The binder, an antibody Fv, covers a patch of β-strands on a lipocalin-like domain-containing protein from the Pseudomonas fluorescens group, along with neighbouring loops and a short helical stretch. All structures and binding outcomes here come from computation, and none has been measured.

Target: MKLTNPSQTLKPLVCELIGAWRLIEYSVVPLSSPTKHHPLGTRPEGLIIYEQHFMAVHIAGNPLATTAIARQPMAYSGHYTYDERNAVITHHIQLSTYEAWANTDQCRHISIEGNRLQLRSVNPITQDDQAVHATLVWEKQA

Starting design: VH: QVQLVESGAEVKKPGSSVKVSCKASGGTFNKYTISWVRQAPGRGLEWMGRFIPNNSRANYAQNFPGRVTITADKSTSTVYMELRSLTSDDTAVYYCARAKLFSALDVWGQGTMVTVSS VL: AIRMTQSPSTLSASVGDRVTITCRASQTIGISLAWYQQKPGKAPKLLIYDAIVLESGVPSRFSGSGSGTEFTLTISSLQPDDFATYYCQQYFPNRPRTFGQGTRLEIK

Predicted starting complex, target first:
């Protein structure tokens, strides 16, 4: 991973990333059955905040979701780094309501188009003993 | 139910320009991008650029330096592609195509034939 | 720009055959890859997006696989309607889109 010059030069994407974003879509695609699912329904609720060095996220749970991770609220925070060459953002998680993620690194492919942000799992993640690709889409708050 | 309707075929002289329109109907204009893709006779597909209505910006392929301009009129949900300094190598079918943000081109126009001949 | 290379360029096959077309990217593109089918005189039609997800209305004999730099399109039992040219296309974040050069699937 190539590190950026920290305090004097922000990559253009990082400049755009700073601020608050509202969750507008949460989808998963299982590798075994490649059909797109929406565990948080059509109107998910969540907020992700990036500042220069830290990020924090809070996503409302859906008690009727079929996966345990989607049934409960998810909140975590920590540092992040951005690899421009591979379009990867890494969340260096310090605090998490999902204990399995505390003090772990969570990599996401990151894209910004207009006022929309996509974060997508780099490698399949495990949910209920299935490998899935997870995708979250966020909208910038004015 | 989404449709992309392109303007009609054109015959042009070398050195001139062409402007093709693409009217989108049946969808929310700001939720999608519009790309322009061309195909010379017997050849493959070539992405030219796209317009992102959400922030009113365009991105372009590198192999058309300074020759392509993509604009839009949001009030009519119409995207325009202008190609300047035409040569016979620009003879092709010009497609507009729509994508949800971050995604593939799921709806295509029927194509506009542009013929450049002297 | 990210170069997409398809193989083979031309494929001859019979109805009922299983066919596989490959697409290689010059750098990792994650799963940001689509497959299109094009018949003569017609616009391309989206078959598969995000490497593996079948577009609505596309027959289940079509499937996609792969991630990173290597991707495949498989037709499990070729039908007469499937003789066409197939293109892959990448849409990796923050990059100009590019197509592969195409694979022409012909009747044997």
């Amino acid at each position: 991973m190539k590190l950026t010059n920290p305090s004097q030069t922000l990559k253009p994407l990082v400049c755009e990333l700073i601020g608050a974003w509202r969750l507008i879509e949460y989808s998963v695609v299982p590798l075994s059955s490649p059909t797109k699912h929406h565990p948080l329904g059509t109107r998910p609720e969540g907020l992700i905040i990036y500042e220069q060095h830290f990020m924090a996220v809070h996503i409302a749970g859906n008690p009727l979701a079929t996966t345990a991770i989607a049934r409960q609220p998810m909140a975590y925070s920590g540092h992040y780094t951005y690899d421009e060459r591979n379009a990867v953002i890494t969340h260096h998680i310090q605090l998490s309501t999902y204990e399995a993620w505390a003090n772990t690194d969570q990599c996401r492919h990151i894209s910004i188009e207009g006022n929309r942000l996509q974060l997508r799992s780099v490698n399949p993640i495990t949910q209920d003993d299935q490998a899935v690709h997870a995708t979250l889409v966020w909208e910038k708050q004015a | 139910q989404v449709q992309l309707v392109e303007s009609g075929a054109e015959v042009k002289k070398p050195g001139s320009s062409v402007k093709v329109s693409c009217k989108a109907s049946g969808g929310t204009f700001n939720k999608y991008t519009i790309s322009w893709v061309r195909q010379a006779p017997g050849r493959g597909l070539e992405w030219m650029g796209r317009f992102i209505p959400n922030n009113s910006r365009a991105n372009y392929a590198q192999n058309f330096p300074g020759r392509v301009t993509i604009t839009a009129d949001k009030s009519t949900s119409t995207v325009y592609m202008e190609l300047r300094s035409l040569t016979s190598d620009d003879t092709a079918v010009y497609y507009c195509a729509r994508a949800k943000l971050f995604s593939a081109l799921d709806v295509w126009g029927q194509g506009t034939m542009v013929t450049v001949s002297s | 720009a990210i170069r997409m290379t398809q193989s083979p360029s031309t494929l001859s096959a019979s109805v009922g055959d299983r066919v596989t077309i490959t697409c290689r990217a010059s750098q990792t593109i994650g799963i940001s890859l689509a497959w299109y089918q094009q018949k003569p005189g017609k616009a391309p039609k989206l078959l598969i997006y995000d490497a593996i997800v079948l577009e609505s209305g596309v027959p289940s004999r079509f499937s996609g696989s792969g991630s990173g730099t290597e991707f495949t399109l498989t037709i499990s039992s070729l039908q007469p309607d499937d003789f066409a040219t197939y293109y892959c296309q990448q849409y990796f974040p923050n990059r100009p889109r590019t197509f592969g050069q195409g694979t022409r699937l012909e009747i044997k």

HC and LC mark the binder's heavy and light chains, each numbered sequentially rather than by an antibody scheme. At the start, the HC loops sit over target S111 to Q118. The LC loops reach target V29, P34, R85 to A87, H109 to S111, R120 and H133. Target E113 forms salt bridges with HC R50 and LC R97, and target R120 forms one with LC D50.

LC I29V is predicted to strengthen binding. This CDR-L1 position makes no lasting contact with the target before or after losing a methyl group, so the contacts do not explain the gain. The mutant becomes the current lead.

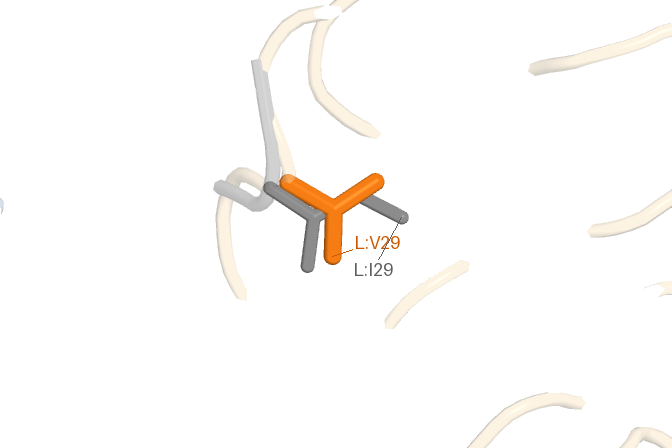
LC I29V has no target residue near enough to draw; close-ups show the old side chain in gray, the new one in orange and target residues in blue. These views use one predicted model apiece and draw its polar contacts as dashes; a bond that most other predictions lack is treated as absent in the text.

With HC N54Y + LC T28L, the modelled interface deteriorates sharply. In the current lead, HC N54 of CDR-H2 rests on target G114 and hydrogen-bonds to the side chain and backbone of target N115, while LC T28 has no regular contact. The mutant cannot be placed reliably on the target, and the two effects cannot be separated.

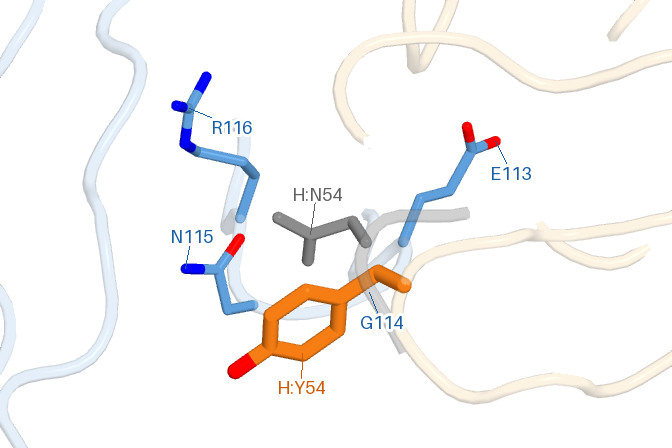
HC N54Y beside target E113, G114, N115 and R116.

HC N54Y + LC I52K is predicted to weaken binding greatly. HC Y54 lies against target G114 and N115 without the asparagine's hydrogen bonds. In CDR-L2, LC I52 covers target V29 and P34; the lysine keeps P34, leaves V29 and hydrogen-bonds to the backbone of target P30, L31 and S33. A charge may suit this nonpolar spot poorly, or the tyrosine may be too bulky.

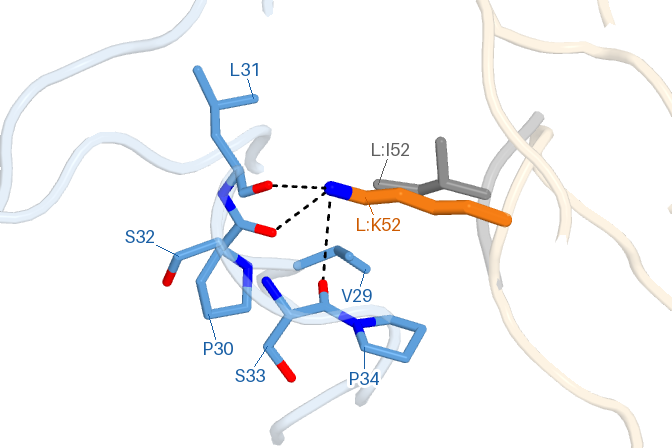
LC I52K with the target stretch from V29 to P34.

The modelled interaction gets weaker with HC L101I + LC G30N + LC V53I. LC N30 hydrogen-bonds to target H109, which the glycine only grazes, and to the backbone of target S121. LC S32 gains a hydrogen bond to target R120, LC I53 stays on target V29, and HC I101 adds target E113 to its contact with R116. However, HC F102 loses target I112 and its backbone hydrogen bond to E113, and LC F92 loses target N86. The new contacts may come at the cost of seating these two rings.

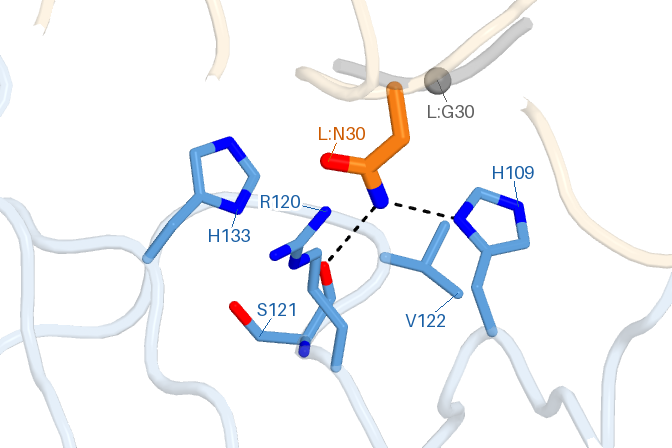
LC G30N near target H109, R120, S121 and H133.

HC T33I + LC I31R is predicted to weaken binding. HC I33 makes fuller contact with target E113 than the threonine does. LC I31 lies on target R120 and H133; the arginine hydrogen-bonds to H133 and the backbone of target S121, but brings a positive charge close to R120. Repulsion is a plausible cause, though LC F92 also slips off target H109.

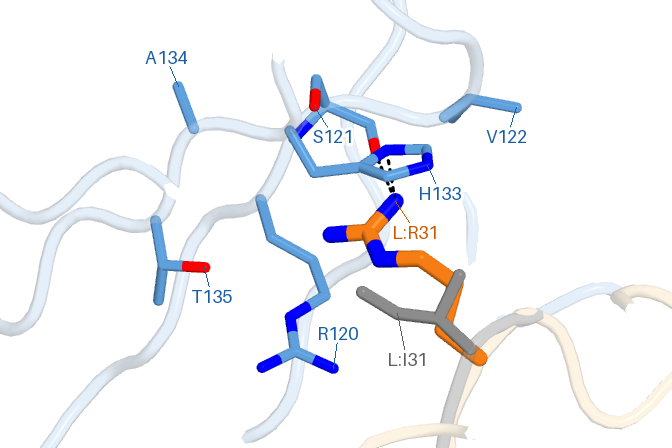
LC I31R next to target R120, S121 and H133.

HC N54T leaves the modelled interaction essentially unchanged. The threonine only brushes target E113, G114 and N115, so the asparagine's hydrogen bonds to N115 appear dispensable. The current lead keeps HC N54.

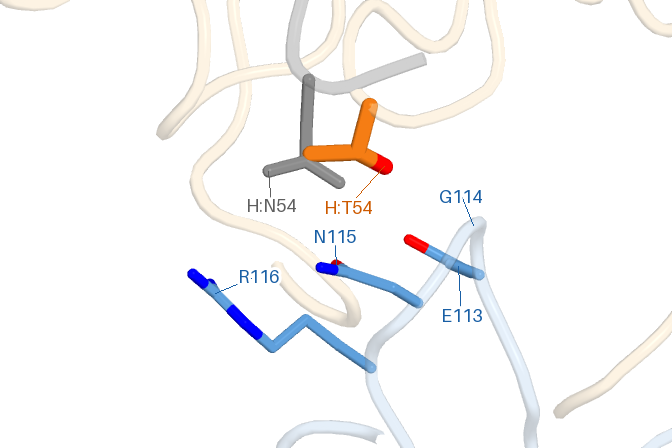
HC N54T alongside target E113 to R116.

For HC F102T, binding is predicted to weaken drastically. This CDR-H3 phenylalanine spreads across target S111, I112, E113, R116, L117 and Q118, and its backbone hydrogen-bonds to E113. The mutant has no dependable bound arrangement, probably because threonine is too small to cover that surface.

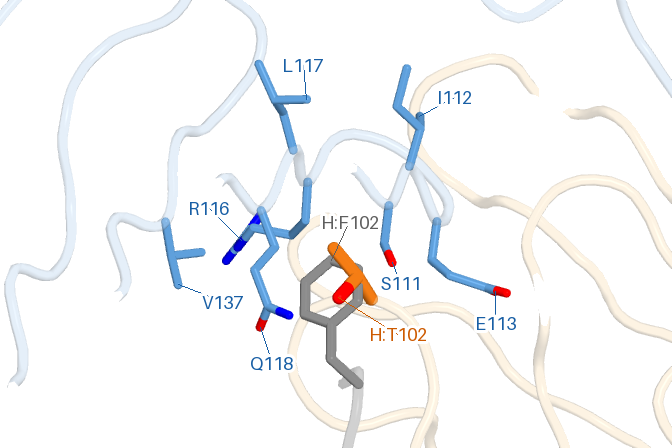
HC F102T over target S111 to E113 and R116 to Q118.

The modelled interface deteriorates severely with HC I52N + LC I31N. HC position 52 stays at the fringe of target G114. LC N31 trades the isoleucine's packing against target R120 and H133 for a hydrogen bond to R120. Also lost are the hydrogen bonds from HC N54 to target N115 and from the HC F102 backbone to target E113. Either polar replacement could be responsible.

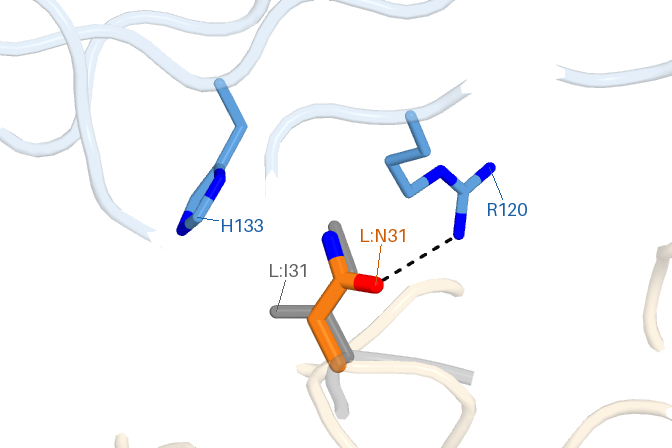
LC I31N facing target R120 and H133.

HC F102N + LC G30T makes the modelled interaction much weaker, and its placement on the target is uncertain. LC G30 has only slight contact with target H109 to lose. Given the result for HC F102T, removing the ring is the likelier cause, although the LC replacement may contribute.

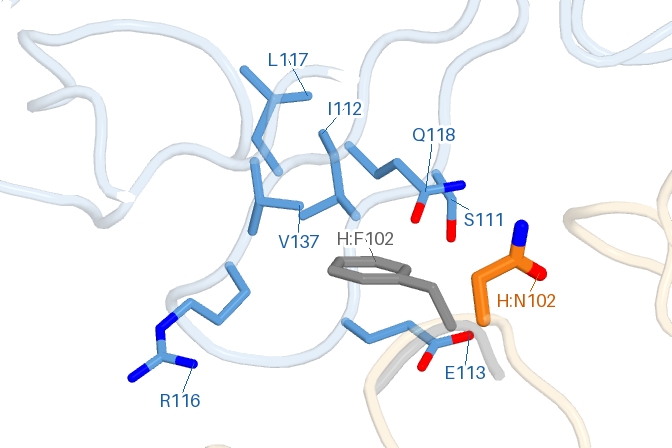
HC F102N with target S111 to E113 and R116 to Q118.

HC L101I + LC F92L is predicted to weaken binding substantially. In the current lead, HC L101 leans on target R116, and LC F92 of CDR-L3 spans target N86, A87 and H109. No trustworthy complex emerges. Leucine may be a poor stand-in for the flat ring, but HC L101I also appears in an earlier weakened mutant and cannot be cleared.

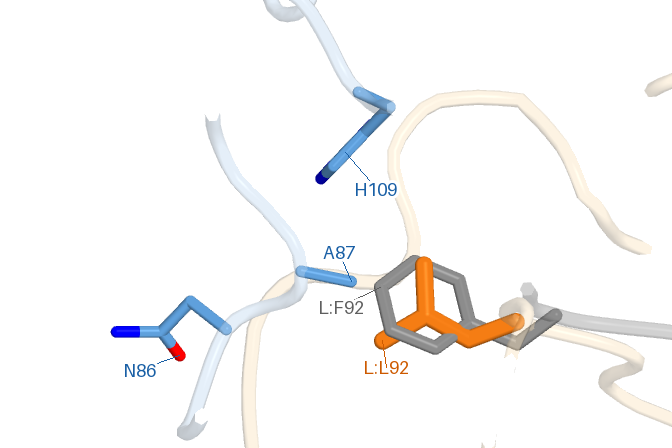
LC F92L by target N86, A87 and H109.

With HC R50M + HC N54L + LC R95Y, the modelled interface improves. HC M50 gives up the salt bridge and scarcely reaches target E113. HC L54 leaves target G114 and N115 to lie against R116. LC Y95 keeps the hydrogen bond to the backbone of target R85 and also packs against that residue, while LC N94 gains hydrogen bonds to target Y82 and the backbone of target E84. Nonpolar contact with the two target arginines may help, as may removing a positive charge near R85, but no replacement is isolated. All three enter the current lead.

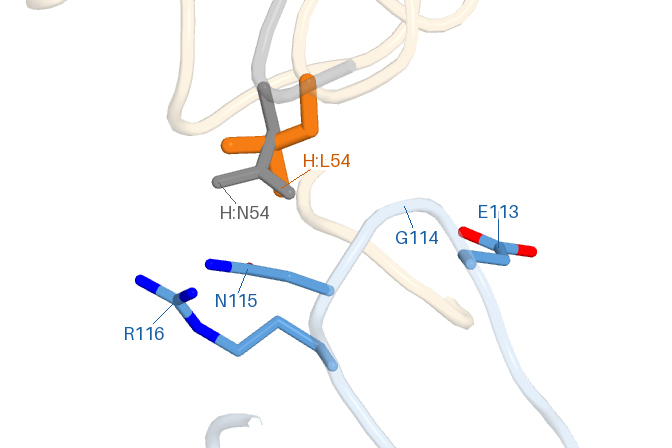
HC N54L near target G114, N115 and R116.

HC K100E + LC S32F is predicted to strengthen binding. HC position 100 has no persistent target contact with either charge. LC S32 only skims target R120, whereas the phenylalanine lies against both R120 and H109, partners well suited to an aromatic ring. HC N55 gains a hydrogen bond to target E113, and HC L101 now touches it too. HC F102 loses target L117 and its backbone hydrogen bond to E113, and LC R97 loses its salt bridge to E113. The new ring is a plausible source of the gain, though an indirect effect of the charge reversal remains possible. Both replacements join the current lead.

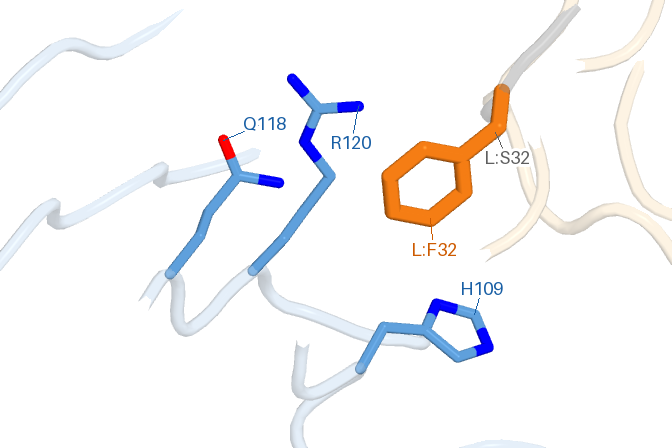
LC S32F with target H109, Q118 and R120.

LC F92T makes the modelled interaction far weaker. The phenylalanine's contacts with target N86, A87 and H109 disappear, and the threonine forms no stable substitute. This single replacement suggests that the position needs a side chain large enough to bridge them.

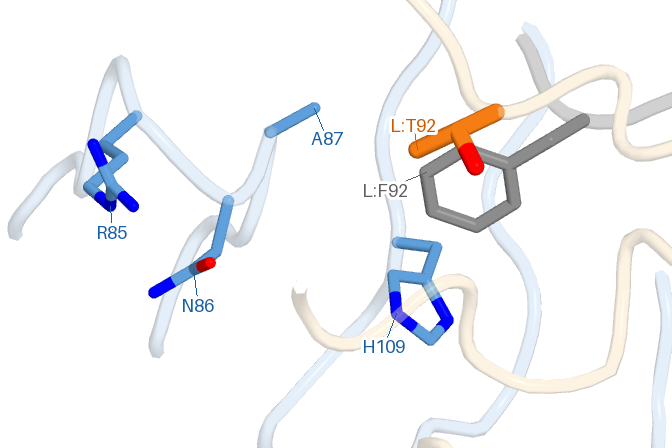
LC F92T beside target R85, N86, A87 and H109.

Under LC D50Y, the modelled interface deteriorates dramatically. The CDR-L2 aspartate pairs with target R120, and with tyrosine the binder has no well-defined position on the target. The lost charge pairing probably matters, and the added bulk may too.

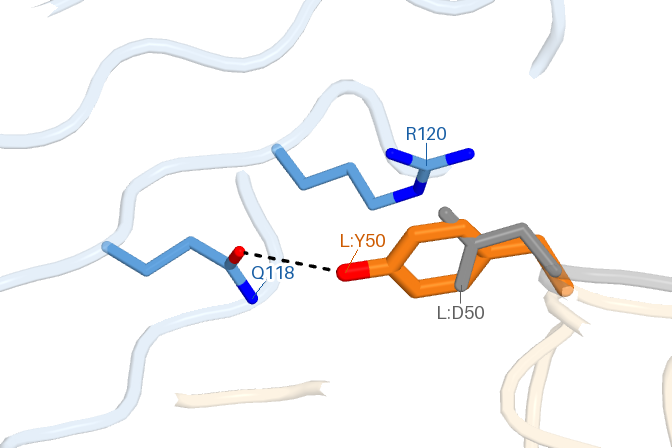
LC D50Y near target Q118 and R120.

The best design overall carries HC R50M + HC N54L + HC K100E + LC I29V + LC S32F + LC R95Y. Its interface is modelled with confidence, and it is predicted to bind much more strongly than the starting design.

Final design: VH: QVQLVESGAEVKKPGSSVKVSCKASGGTFNKYTISWVRQAPGRGLEWMGMFIPLNSRANYAQNFPGRVTITADKSTSTVYMELRSLTSDDTAVYYCARAELFSALDVWGQGTMVTVSS VL: AIRMTQSPSTLSASVGDRVTITCRASQTVGIFLAWYQQKPGKAPKLLIYDAIVLESGVPSRFSGSGSGTEFTLTISSLQPDDFATYYCQQYFPNYPRTFGQGTRLEIK

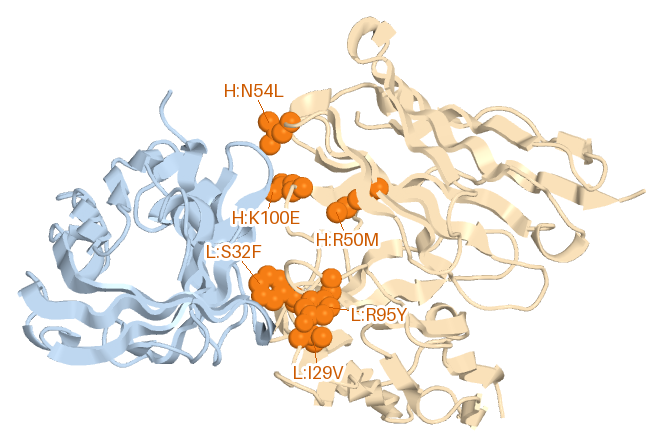
The whole final complex, with the target in pale blue, the binder in pale orange and side chains that differ from the start as orange spheres.

For this target, the predictions most clearly favor three anchors: an aromatic ring at HC 102 over target S111 to Q118, another at LC 92 across target N86, A87 and H109, and an acidic residue at LC 50 paired with target R120. With support only from combined replacements, they also favor nonpolar side chains at LC 31 on target R120 and H133, LC 52 on target V29 and P34, and HC 54 on target R116. The same caveat applies to rings at LC 32, against target H109 and R120, and at LC 95, by target R85. Valine is preferred to isoleucine at LC 29, for reasons the contacts do not reveal.

The predictions argue against shrinking either anchor ring or trading the acid for a bulky neutral residue, and more tentatively against tyrosine at HC 54 or a positive charge beside target R120. Salt bridges to target E113 and hydrogen bonds to target N115 appear optional, and extra hydrogen bonds seem a poor exchange for established packing.